Side-chain replacements in a nanobody directed at a Paenibacillus C40 family peptidase

The binder, a nanobody, covers a largely hydrophobic surface of a Paenibacillus C40 family peptidase, formed by a helix and neighbouring strands with an arginine at one edge. Structures and effects on binding are all computed from a model of the complex, not measured. Numbering is sequential along each chain.

Target: MKSLGTPYEYGSSRSSTATFDCSDFVRQAYKDALGLTLPADSRQQGDYIKDNGTAVYSIDSLKRGDLVFFMSYKGSSAKSYQGIDKQKQRITHVAIYLGNGQLLHTYSKESGGVIVDQLDGAWVHRFMFGGSVLK

Starting binder: QVQLQESGGGLVQPGGSLRLSCAASGLTSSFLLMSWYRQAPGKERELVATTISIGGGTQYADSVKGRFTISRDNAKNTVSLQMNSLKPEDTAVYYCNLYRLRGGLVDEYWGQGTQVTVSS

In silico complex, binder last:
Amino acid sequence: MKSLGTPYEYGSSRSSTATFDCSDFVRQAYKDALGLTLPADSRQQGDYIKDNGTAVYSIDSLKRGDLVFFMSYKGSSAKSYQGIDKQKQRITHVAIYLGNGQLLHTYSKESGGVIVDQLDGAWVHRFMFGGSVLK
Amino acid sequence: QVQLQESGGGLVQPGGSLRLSCAASGLTSSFLLMSWYRQAPGKERELVATTISIGGGTQYADSVKGRFTISRDNAKNTVSLQMNSLKPEDTAVYYCNLYRLRGGLVDEYWGQGTQVTVSS
Repeated sequence: MKSLGTPYEYGSSRSSTATFDCSDFVRQAYKDALGLTLPADSRQQGDYIKDNGTAVYSIDSLKRGDLVFFMSYKGSSAKSYQGIDKQKQRITHVAIYLGNGQLLHTYSKESGGVIVDQLDGAWVHRFMFGGSVLK
Repeated sequence: QVQLQESGGGLVQPGGSLRLSCAASGLTSSFLLMSWYRQAPGKERELVATTISIGGGTQYADSVKGRFTISRDNAKNTVSLQMNSLKPEDTAVYYCNLYRLRGGLVDEYWGQGTQVTVSS
């Protein structure tokens, strides 16, 4: 079963380490590939994207390589997110957009797994913004 | 420049096996993931299996779990797909796909494809 947008830190009972796992993957990927050191956590990474001036606020505007930022899971249906100002929510998850609705991210250190998910279901409802790491 | 070369396709009877290989030339550094996709006539291309460099994870389409195994040889920049218990619905052109983070943010590469036909 693919993730329904619930933050998963299997074996950790939803500790703050789950957020570090997703942002740690993104940080490691860009450090290995470009020598670029991104900020330490997903919230600071989101600020970095906004400060770059590359943020986009529609899923249709995402491009391959963009970071994508998500708020907390509140349920699988759109009704669970009704009335929420997404731009005032705390960032709790980050992924790399691969294009074609695909996300590359880690959801747990215990699983050892970086995975490819679809940007659908609860991930669509949790979507806040994304953008390019490079200006 | 990265080039992907698939091999190992062919004609096989139901219940048989094939092993596909994908060699990535011109890739001497990191990649994000390598995948096998397939496309049957008249259908959209679909993901079959993925191997991910960081963390070492693998993923499979539900239709092939337990029958197909993706593996990689990092020394040779080669990814293989062992396909067992083949069924007629596995008939398709199989494509190798690679993503890497370099120069630009993410580059995507495709091979030319190899035909797999499962028929009695």

Initially, binder Ile54 and Leu101 rest on the target helix, while Leu32, Leu33, Ile52, Gln59 and Tyr99 lie on the strands. Binder Val106 and Glu108 meet target Arg64. Each mutant is compared with the working design, the best so far.

(1) I54V/G103R/L105G in the binder is predicted to favor binding strongly. In CDR2, Val54 keeps the isoleucine's contacts with target Phe25 and Ala29 and adds Gln28, suggesting that a shorter branched chain fits the helix well. In CDR3, Arg103 packs against target Leu134, which glycine only grazed, while position 105 remains marginal. The credit cannot be divided, and all three replacements enter the working design.

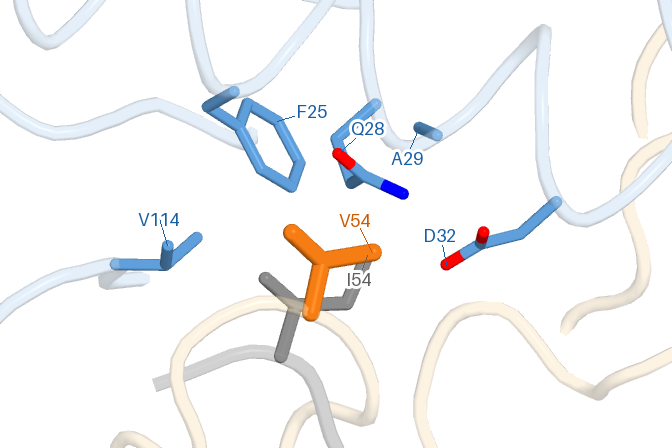
I54V near target Phe25, Gln28 and Ala29, with the old side chain gray, the new one orange and target residues blue. The close-ups each come from a single predicted structure, whose polar contacts are dashed; the text goes by what most predictions agree on, which may be fewer bonds.

(2) For the V54G/G105L mutant, predicted affinity falls sharply, and no reliable pose emerges. Gly54 has no side chain to cover target Phe25, Gln28 and Ala29. Since the starting binder docks with Leu105, losing the valine is the likelier cause. The working design is unchanged.

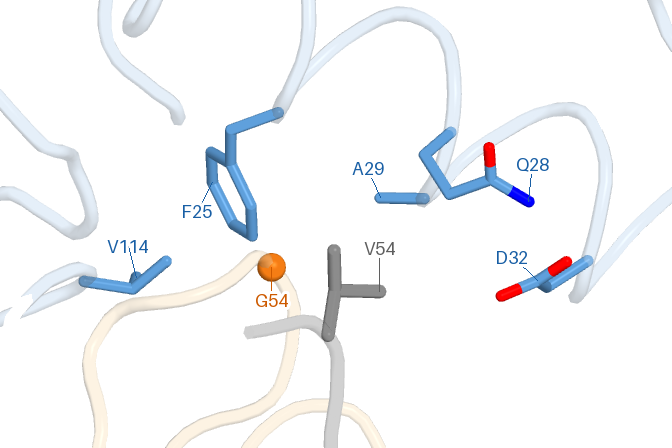
V54G laid onto the earlier pose, beside target Phe25, Gln28 and Ala29.

(3) Modelled binding after I52V/G56S moves upward. In CDR2, Val52 keeps target Val114 and trades Leu104 and Ile115 for Phe25, while binder Leu33 now packs against Leu104. The smaller side chain may let its neighbours settle more closely. Ser56, like the glycine before it, makes no lasting contact. Both replacements are retained.

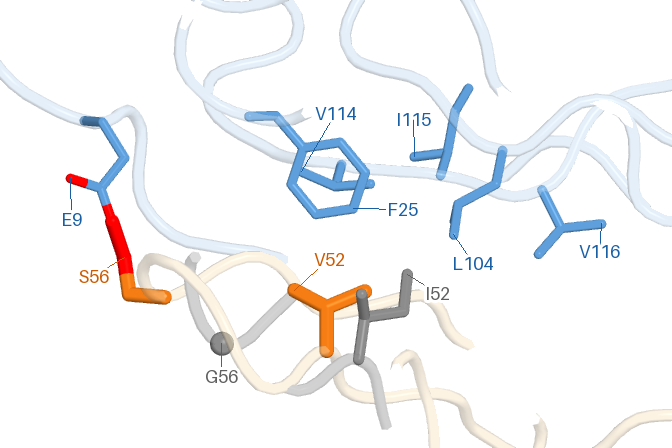
I52V/G56S with target Phe25, Leu104, Val114 and Ile115.

(4) V52M/Y99F/E108T is predicted to disfavor binding strongly, leaving the model without a dependable pose. Long, flexible methionine may fit poorly where binder Val52 met target Phe25 and Val114. However, CDR3 also loses the hydroxyl of Tyr99, which lay on target Leu98, and the charge of Glu108 near target Arg64, so the cause is unresolved. The mutant is discarded.

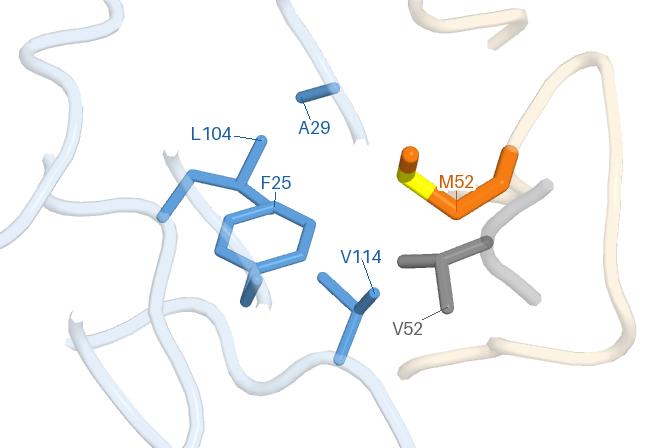
V52M near target Phe25, Leu104 and Val114.

(5) For R102Y/E108W, computed affinity falls. Binder Trp108 packs against target Arg64, which the glutamate only brushed, but cannot complement its charge. Position 102 stays at the fringe of target Leu34. The pose shifts, bringing binder Leu47 and Gln59 onto target Leu4 and taking Arg103 off Leu34. The added packing apparently does not compensate, and neither replacement is kept.

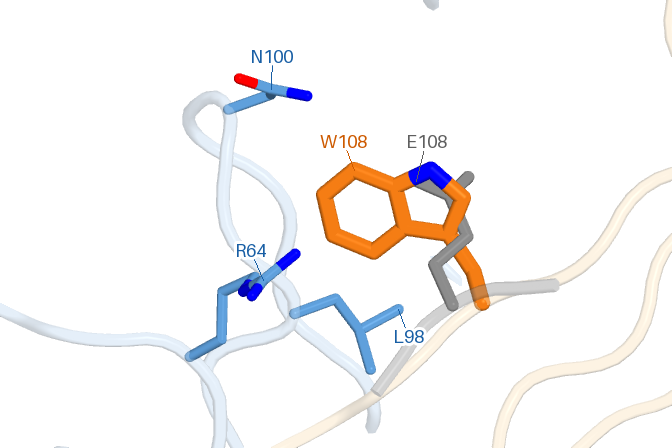
E108W beside target Arg64 and Leu98.

(6) Modelled binding after L32G/Y99N/R103K moves steeply downward. Gly32 in CDR1 gives up target Leu104, and Asn99 exchanges packing on target Leu98 for a hydrogen bond to Arg64. Lys103 still reaches target Leu134 but not Leu34. The binder shifts, with its Phe31 moving onto the helix and its Leu33 leaving Leu98. Lost hydrophobic cover of the strands is a plausible cause, and the working design stands.

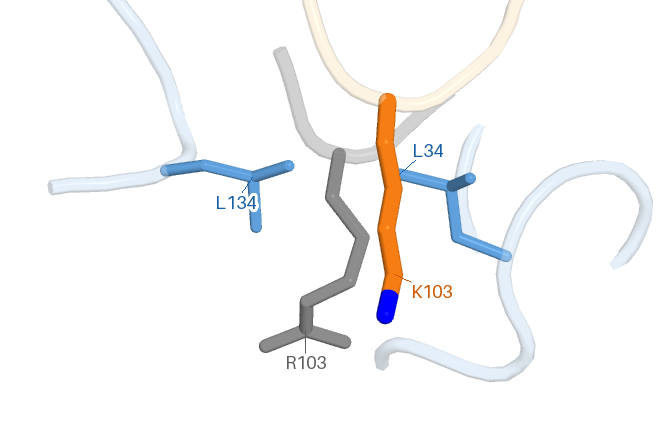
R103K with target Leu34 and Leu134.

(7) L32Y/E108R is predicted to disfavor binding strongly. Binder Tyr32 loses the leucine's contact with target Leu104, perhaps because the ring does not fit there. Arg108 puts a positive charge near target Arg64 and hydrogen-bonds to target Gln102 instead. In the shifted pose, binder Phe31 meets the helix while Val54 loses Phe25 and Gln28. The mutant is set aside.

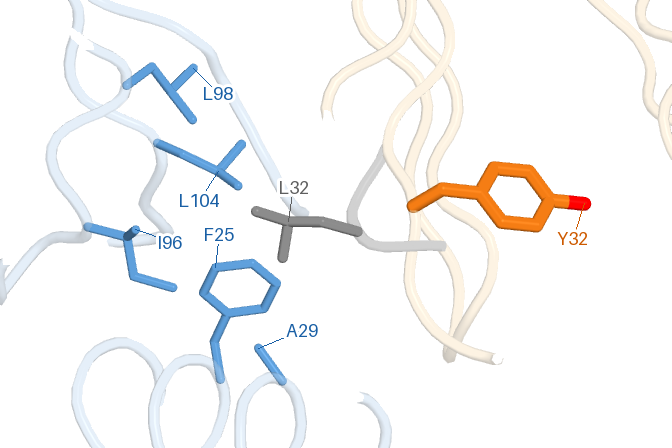
L32Y near target Ile96, Leu98 and Leu104.

(8) For Y99L/V106I, predicted affinity rises. Binder Leu99 only skims target Leu98, where the tyrosine packed, but the longer Ile106 takes up that contact while keeping Arg64 and Gly65. The two CDR3 replacements may thus be complementary. Elsewhere, binder Leu101 gains target Ile96, Ser30 meets target Asp32, and Ser56 forms a backbone hydrogen bond with target Val114. Both replacements are carried forward.

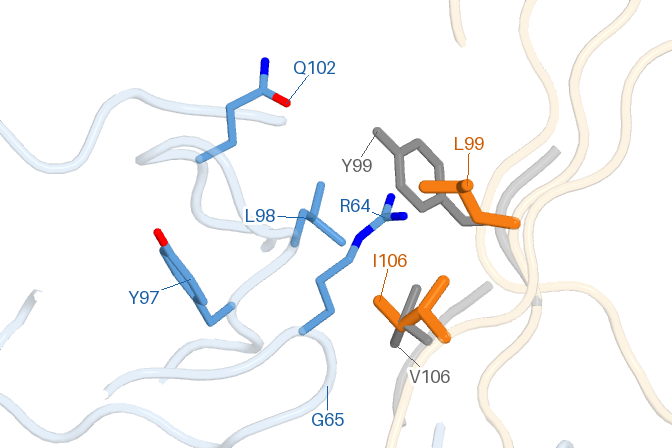
Y99L/V106I with target Arg64, Gly65 and Leu98.

(9) Modelled binding after L33N/V52I/Q59E moves far downward, and the binder docks differently. Its Asn33 and Ile52 leave target Leu104 and Val114 for the area around Thr37. Glu59 forms salt bridges with target Arg27 and Lys31, whereas the glutamine packed on Leu4, Ile115 and Val116. Ile52 is compatible with the original site, so the two more polar replacements are the likelier cause. None is kept.

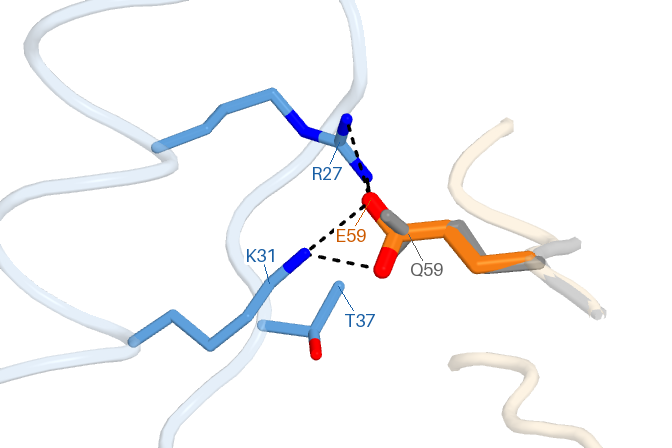
Q59E near target Arg27, Lys31 and Thr37, with the old binder laid onto the new pose.

(10) L33R/L101P/G105R is predicted to disfavor binding strongly, and no credible pose is found. Arginine brings charge to where binder Leu33 met target Leu104. Proline constrains CDR3 and removes the leucine that spanned target Ala29, Tyr30, Ala33 and Ile96. Arg105 could also be repelled by target Arg64. Any of these might suffice, and the working design stays.

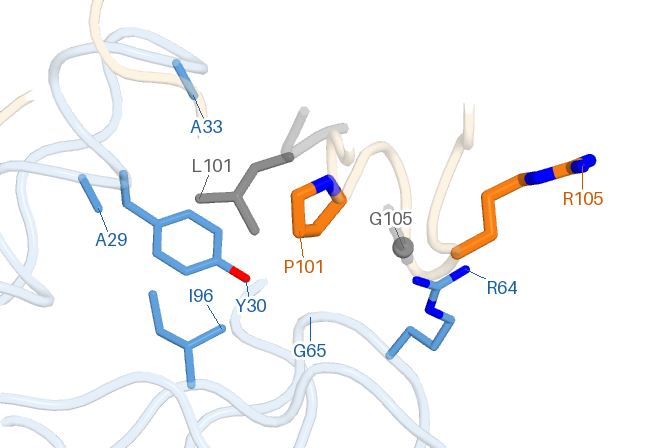
L101P/G105R laid onto the earlier pose, with target Ala29, Tyr30, Ala33, Arg64 and Ile96.

(11) For G55Y/I106K/E108Y, computed affinity falls sharply, with no trustworthy pose. Lysine replaces the binder isoleucine that packed on target Arg64, Gly65 and Leu98, and Tyr108 cannot form the salt bridge that Glu108 makes with Arg64. This more positive CDR3 probably suits the arginine poorly, though Tyr55 also adds bulk near target Gly112. The mutant is dropped.

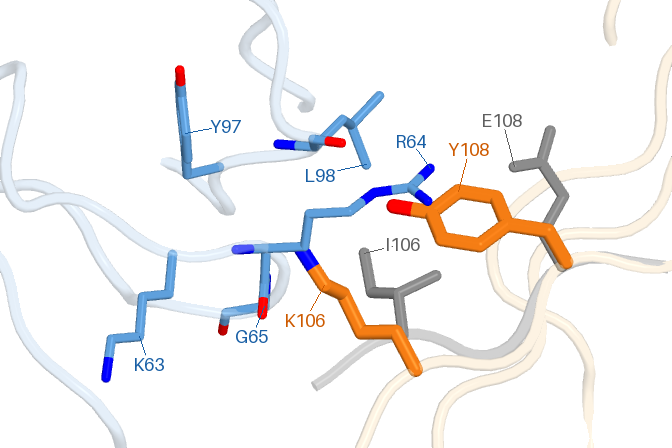
I106K/E108Y laid onto the earlier pose, beside target Arg64, Gly65 and Leu98.

(12) Modelled binding after S29G/F31W/R102S moves upward. Binder Gly29 loses the serine's packing and hydrogen bond with target Ala33, but neighbouring Ser30 gains a backbone hydrogen bond with target Asp32, possibly through added CDR1 flexibility. Position 31 still has no stable contact, and 102 still only grazes target Leu34, so the contacts explain little of the gain. All three replacements join the working design.

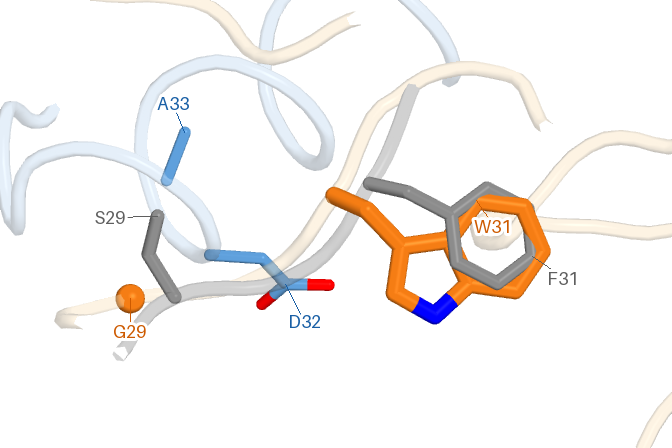
S29G/F31W near target Asp32 and Ala33.

(13) T28I/S56Y has a roughly neutral predicted influence on binding. Binder position 28 makes no lasting contact with either side chain. Tyr56 loses the serine's hydrogen bond to target Gly112 but keeps the backbone bond with Val114, which may be the more important one. The working design is unchanged.

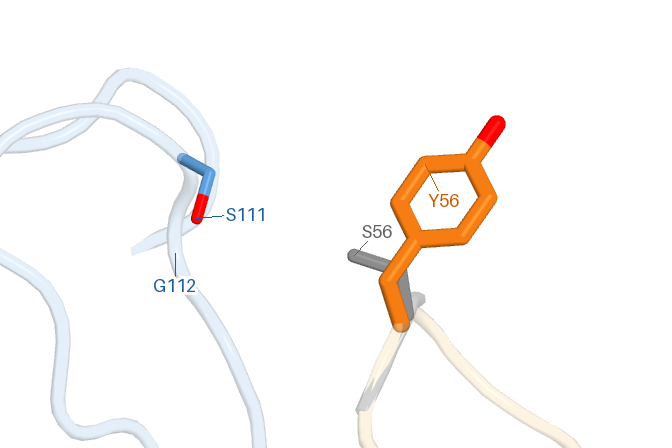
S56Y beside target Ser111 and Gly112.

(14) For L32G/Q59E, predicted affinity falls steeply. Binder Gly32 again gives up target Leu104. Glu59 keeps target Ile115 and the hydrogen bond to the Val116 backbone but loses packing on Leu4 and Val116. As the pose shifts, binder Trp31 moves onto target Ala29, Ala33 and Leu104, and Ser30 leaves Asp32. The tryptophan appears to be a poor substitute for the missing leucine, although Glu59 may share the blame. Neither replacement is kept.

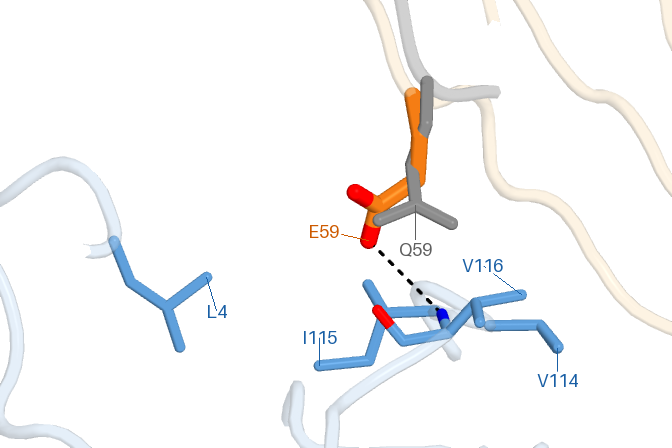
Q59E with target Leu4, Ile115 and Val116.

(15) Modelled binding after S56N/R103N moves neither clearly up nor down. Binder Asn56, like tyrosine, loses the bond to target Gly112 and preserves the backbone pairing with Val114. Asn103 packs on target Leu134 as arginine did, suggesting that this contact needs no positive charge. The working design is retained.

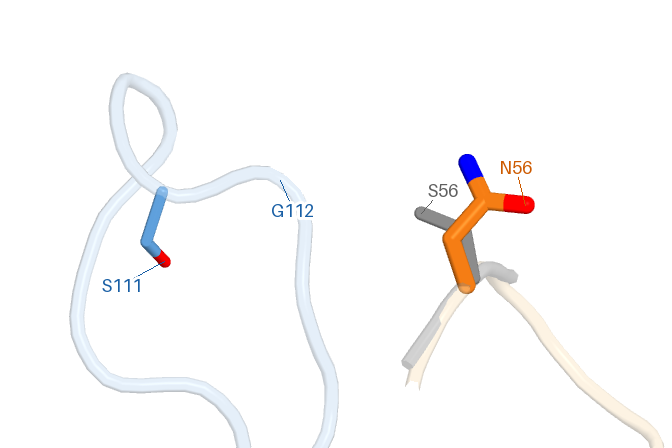
S56N beside target Ser111 and Gly112.

The best design overall is mutant 12, which carries S29G/F31W/I52V/I54V/G56S/Y99L/R102S/G103R/L105G/V106I. It has a confidently modelled interface and is predicted to bind far better than the starting binder.

Final binder: QVQLQESGGGLVQPGGSLRLSCAASGLTGSWLLMSWYRQAPGKERELVATTVSVGSGTQYADSVKGRFTISRDNAKNTVSLQMNSLKPEDTAVYYCNLLRLSRGGIDEYWGQGTQVTVSS

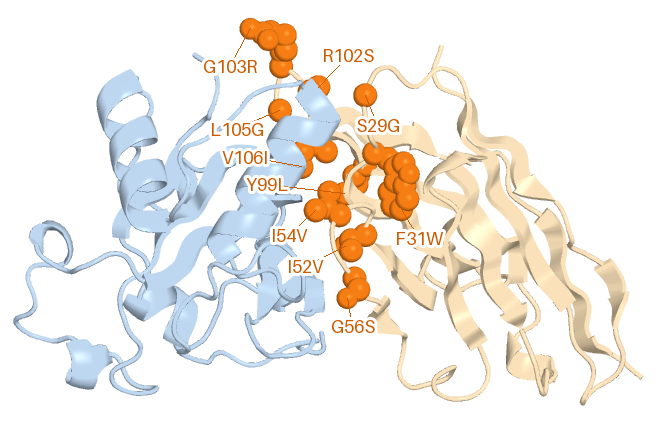
The final complex, with the target pale blue, the binder pale orange and side chains that differ from the start as orange spheres.

Although no replacement is tested alone, the predictions favor aliphatic side chains at the centre of this interface. Binder Val54 and Leu101 cover the target helix from Phe25 to Ala33, while Leu32, Leu33 and Val52 cover Leu98, Leu104, Val114 and Val116 on the strands. Neutral Gln59 packs on target Leu4, Ile115 and Val116 and hydrogen-bonds to the Val116 backbone. Around target Arg64, the favored arrangement is hydrophobic Ile106, paired with Leu99, and acidic Glu108. Binder positions 30 and 56 supply backbone hydrogen bonds, and positions 28, 56 and 103 tolerate some variety.

The predictions disfavor mutants with glycine at binder position 32 or 54, tyrosine at 32, polar or charged residues at 33, glutamate at 59, proline at 101, lysine at 106, or loss of the acid at 108. New contacts that come with a displaced pose do not make up for those lost.